# Fitting a minibinder to a Rhizobium FCD domain-containing protein

A tryptophan, flanked by charged side chains, marks one end of a helical site on our target, an FCD domain-containing protein from Rhizobium. Facing it is an 81-residue minibinder.

Target sequence: MAEKEASSESFQIGLKSLLDRHPELRPYVPVASRWTELIETYGDALMAKAKWQSDTSDHEMILDHYVAVCDELEATLLANFRAEGW

Starting binder: SERIARALEAIEALKEKLEEDDPLYIILSRLYEVAERAEEILEAIEADPGGEDAEYDRRQAARLLEAAEKLTALKGGYIAQ

Structures and outcomes here are computed rather than measured, with each effect inferred by comparing predicted interfaces.

The binder's helix 2 lies along target E37 to A45 and reaches Y66. Helix 3 runs from target R34 and W35 across to H65. Each variant is built on, and compared with, the best binder so far: the working design.

## 1. L71N/K75R

Problem: What does L71N/K75R do on helix 3?

Solution: The pair is predicted to be tolerated. Asparagine keeps leucine's contacts with target E72 and L73 but loses V69. Arginine preserves the hydrogen bond to target H65 and reaches V69, perhaps compensating. The starting binder remains the working design.

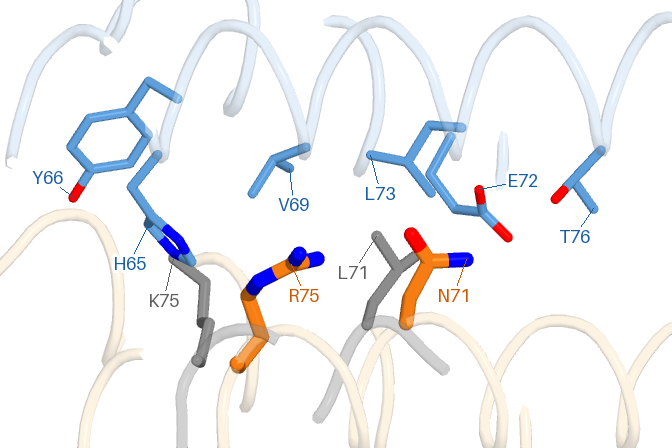
L71N/K75R near target H65, V69, E72 and L73, with old side chains gray, new ones orange and target residues blue. Throughout, dashed lines are the polar contacts of just the one model drawn; only those that persist from model to model count as bonds in the text.

## 2. L24S/Y56R

Problem: How does L24S/Y56R, spanning helices 2 and 3, fare?

Solution: Predicted affinity rises sharply. Leucine packed against target Y66 and made a backbone hydrogen bond to it, whereas serine only grazes it. Binder K75 now hydrogen-bonds to that tyrosine. At position 56, hydrogen bonds to target R34 and E84 give way to a salt bridge with E84, despite R34's nearby positive charge. Either substitution could be responsible, and both enter the working design.

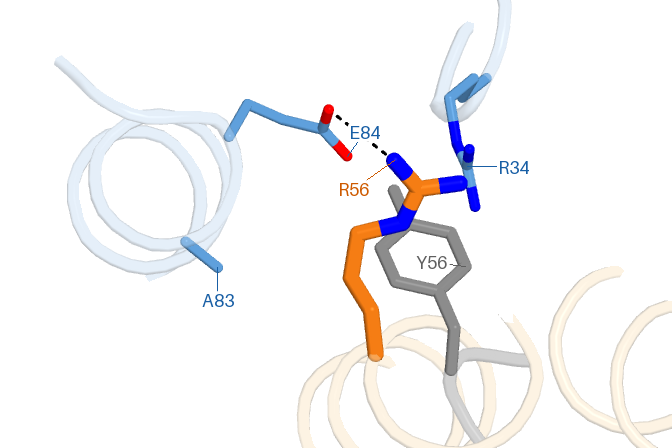
Y56R beside target R34, A83 and E84.

## 3. Y78F

Problem: Does Y78F, which removes a hydroxyl late in helix 3, matter?

Solution: Predicted affinity hardly moves. Either ring rests against target I62 and H65, suggesting that the hydroxyl adds little. The working design keeps tyrosine.

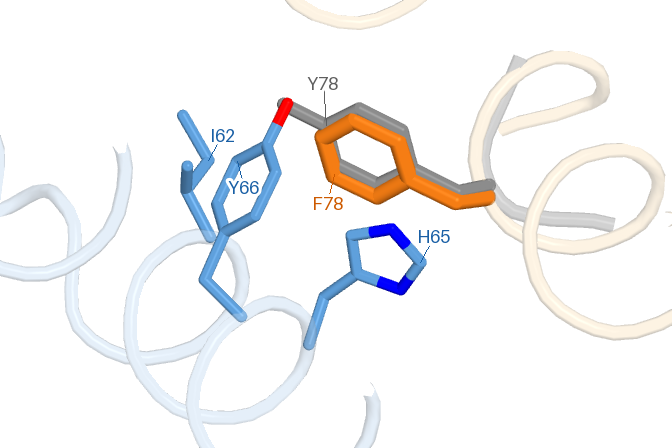
Y78F beside target I62, H65 and Y66.

## 4. L71F

Problem: What happens when L71F puts an aromatic ring on helix 3?

Solution: The substitution is predicted to stabilize the complex. Phenylalanine retains target E72 and L73 while trading V69 for T76, and its broader face may cover this patch better. Elsewhere, binder P23 meets target A48 and binder Q60 hydrogen-bonds to target R34's backbone, though binder A67 and L74 lose contacts. F71 joins the working design.

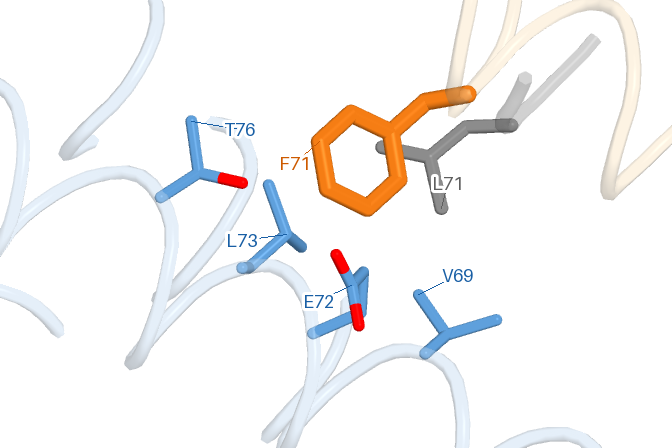
L71F among target V69, E72, L73 and T76.

## 5. R30Q

Problem: How does helix 2 respond to losing a positive charge through R30Q?

Solution: Predicted affinity falls. Arginine forms salt bridges with target E40 and D44 and lies against T41. The shorter, neutral glutamine keeps only T41, so lost charge pairing is the likely cost. R30 stays.

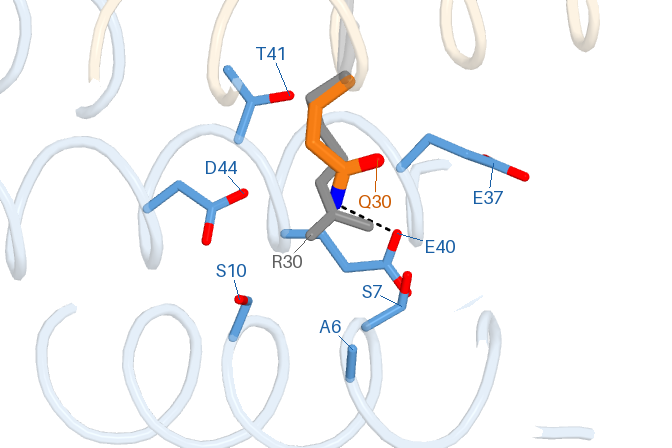
R30Q near target E40, T41 and D44.

## 6. Y78F

Problem: Does Y78F behave differently with binder F71 in place?

Solution: Again, it is predicted to be tolerated. Tyrosine now touches just target H65, and phenylalanine adds I62 without apparent benefit. The working design is unchanged.

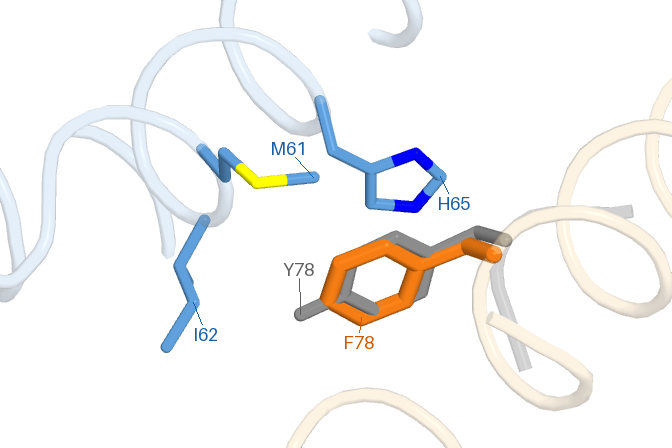
Y78F with target M61, I62 and H65.

## 7. E33Q

Problem: What follows when E33Q neutralizes an acid on helix 2?

Solution: Predicted affinity holds steady. Glutamine maintains contact with target E37 and removes a negative charge near target E40. That repulsion seems to cost little, and E33 remains.

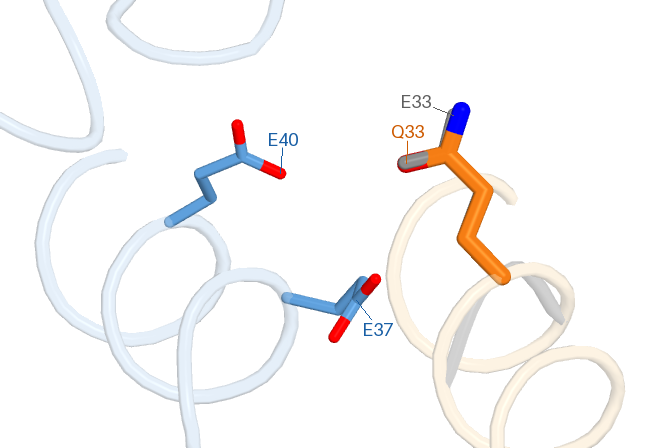
E33Q beside target E37 and E40.

## 8. Q60F

Problem: How does Q60F, a polar-to-aromatic swap on helix 3, fare?

Solution: It is predicted to be damaging. Phenylalanine still lies against target R34 and W35 but cannot make glutamine's hydrogen bond to the R34 backbone, which plausibly explains the loss. The working design keeps Q60.

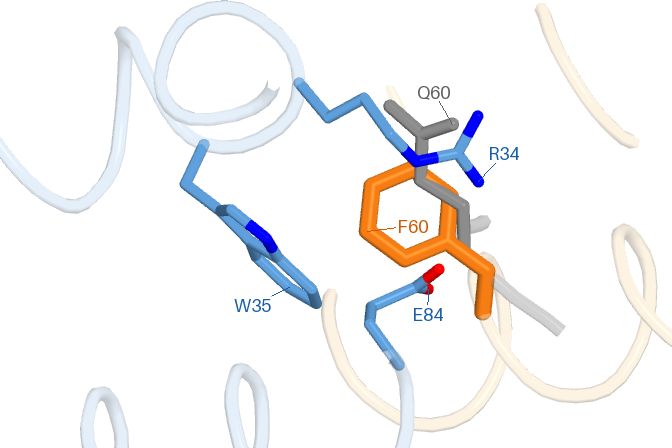
Q60F near target R34, W35 and E84.

## 9. S24R/L64F

Problem: What does S24R/L64F do by enlarging side chains on helices 2 and 3?

Solution: This variant is predicted to destabilize the complex severely. In the working design, S24 hydrogen-bonds to target Y66 and L64 nestles against target W35. The variant cannot be placed reliably, so its contacts are unknown. Crowding at either position is possible, but neither can be singled out. Both substitutions are dropped.

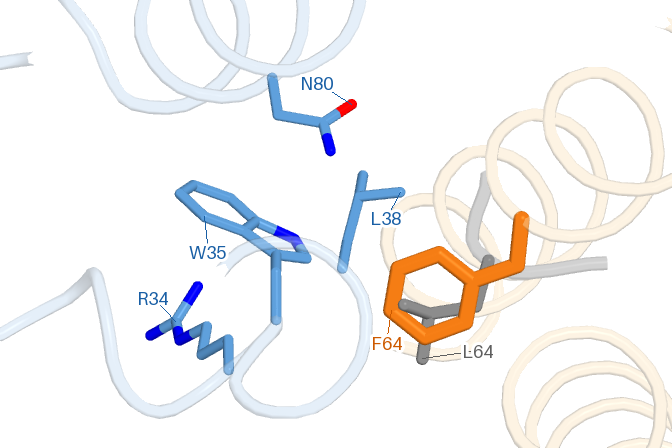
L64F with target R34, W35, L38 and N80.

## 10. S24E/I27M

Problem: What is the effect of S24E/I27M, early in helix 2?

Solution: Predicted affinity falls. Glutamate preserves serine's hydrogen bond to target Y66, but methionine leaves isoleucine's partners, target A45 and Y66, for T41 and V69. Binder P23, I26 and L31 also lose contacts. The pair may seat this helix less snugly, and neither substitution is kept.

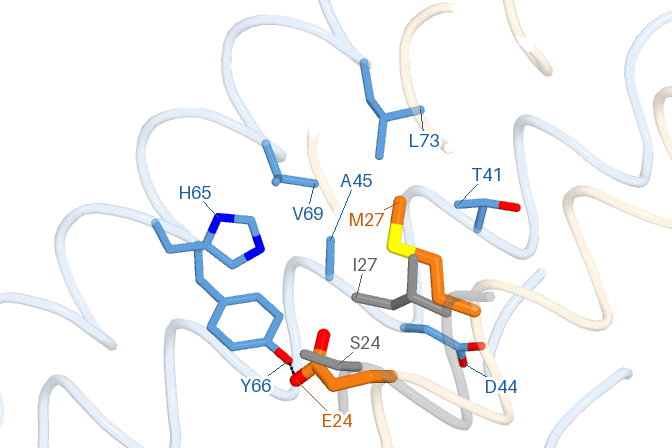
S24E/I27M near target T41, A45, Y66 and V69.

## 11. E33D

Problem: Does shortening the helix 2 acid with E33D change anything?

Solution: The predicted effect is negligible. Aspartate still touches target E37, with its charge no longer close to target E40. As with glutamine, easing that repulsion seems unimportant, so E33 stays.

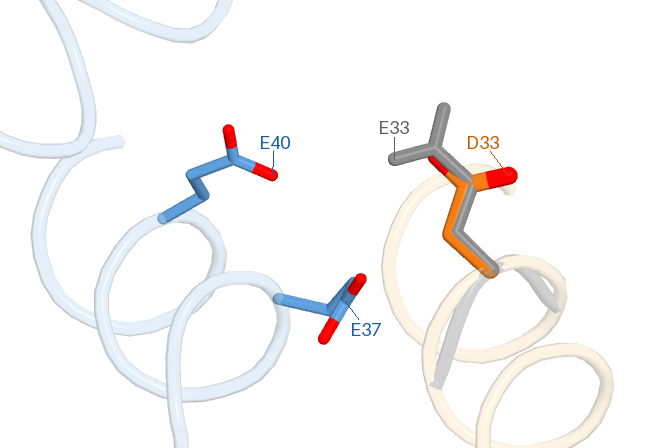
E33D beside target E37 and E40.

## 12. A10L/Y78F

Problem: How does A10L/Y78F, on helices 1 and 3, compare?

Solution: The combination is predicted to be tolerated. Neither alanine nor leucine at position 10 has a lasting target contact, while phenylalanine again adds target I62 to H65. The variant is not carried forward.

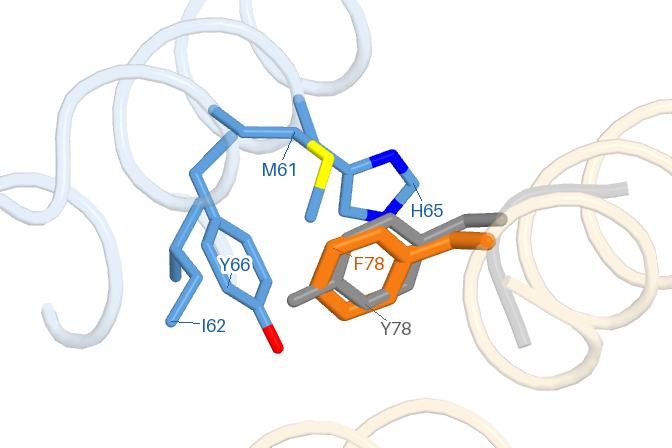
Y78F near target M61, I62, H65 and Y66.

## 13. E2R

Problem: What does E2R, a charge reversal on helix 1, do?

Solution: It leaves predicted affinity about level, probably because neither side chain engages the target consistently. E2 is retained.

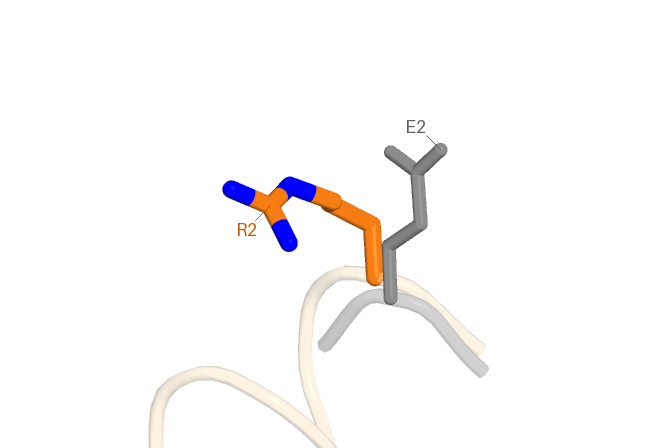
E2R, with no target residue near enough to draw.

## 14. Q60E

Problem: How does helix 3 take a negative charge from Q60E?

Solution: The substitution is predicted to be neutral. Glutamate exchanges the hydrogen bond to target R34's backbone for a salt bridge with R34 and a hydrogen bond to W35. However, it sits near acidic target E84, and binder R63 loses target W35 and N80. These effects may cancel, and Q60 stays.

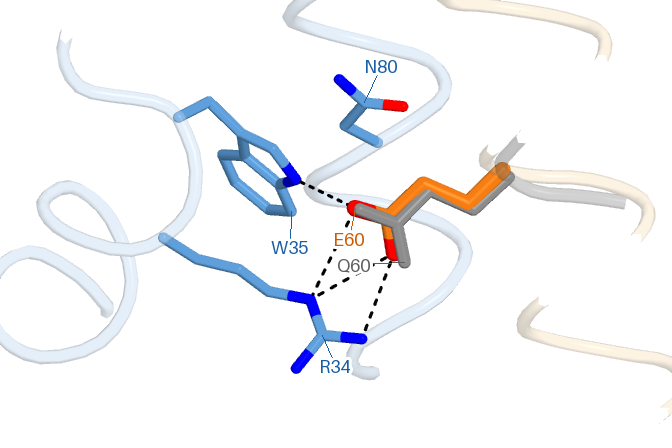
Q60E near target R34, W35 and N80, with the old binder overlaid on the new pose.

## 15. Q60D

Problem: What about Q60D, a shorter acid in the same place?

Solution: Predicted affinity is essentially unchanged. Aspartate also pairs with target R34 near the like-charged E84, but gives up glutamine's contact with W35. Both acids keep a polar link to R34, which may explain why they fare better than phenylalanine. The working design retains glutamine.

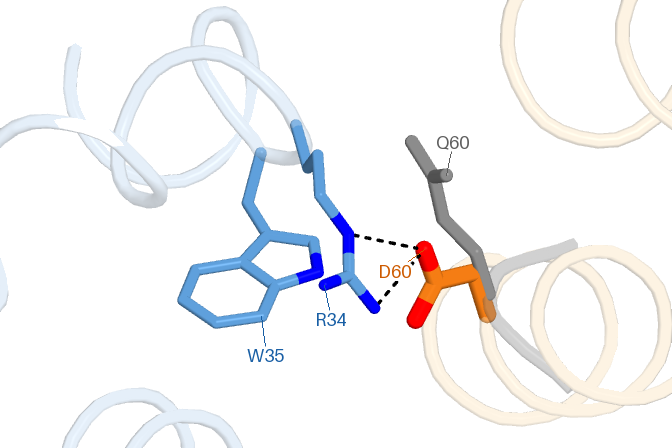
Q60D beside target R34 and W35.

## 16. E33Q/Y78F

Problem: What happens when E33Q/Y78F combines two earlier substitutions?

Solution: Together, as separately, they are predicted to be tolerated. Glutamine keeps target E37, phenylalanine adds target I62, and binder R37 gains a salt bridge to target E37. The extra contacts bring no clear advantage, and the working design stands.

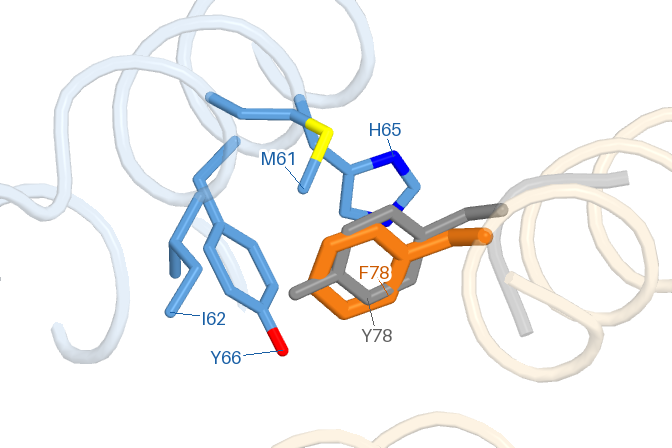
Y78F alongside target M61, I62, H65 and Y66.

## What this target wants

The best design overall carries L24S/Y56R/L71F, with predicted affinity far above that of the starting binder.

Final binder: SERIARALEAIEALKEKLEEDDPSYIILSRLYEVAERAEEILEAIEADPGGEDAERDRRQAARLLEAAEKFTALKGGYIAQ

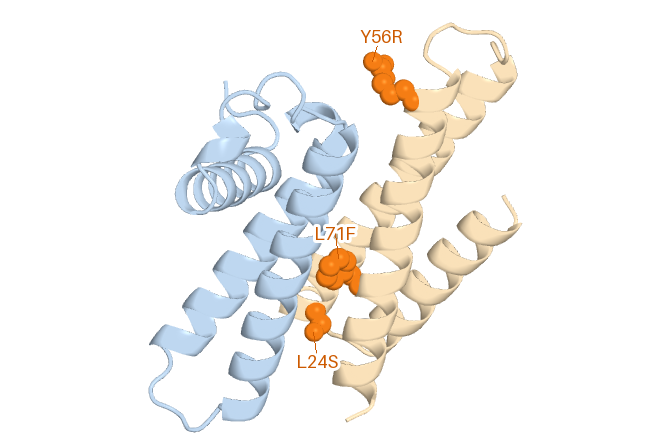
The final complex, with the target pale blue, the binder pale orange and the L24S/Y56R/L71F side chains as orange spheres.

On helix 2, the predictions favor a long, positive side chain at 30, facing target E40 and D44. They also favor small, polar S24 with branched I27 near target Y66, although neither position was changed alone.

On helix 3, they favor aromatic F71 against target E72, L73 and T76, and a polar or acidic residue at 60 that can bond to target R34. Binder L64 sits against target W35. Binder R56 is favored in combination with S24, though its salt bridge to target E84 is absent from the final model. Binder positions 2, 10, 33 and 78 accept the substitutions tried.

The predictions argue against R30Q, Q60F and the pairs S24E/I27M and, above all, S24R/L64F.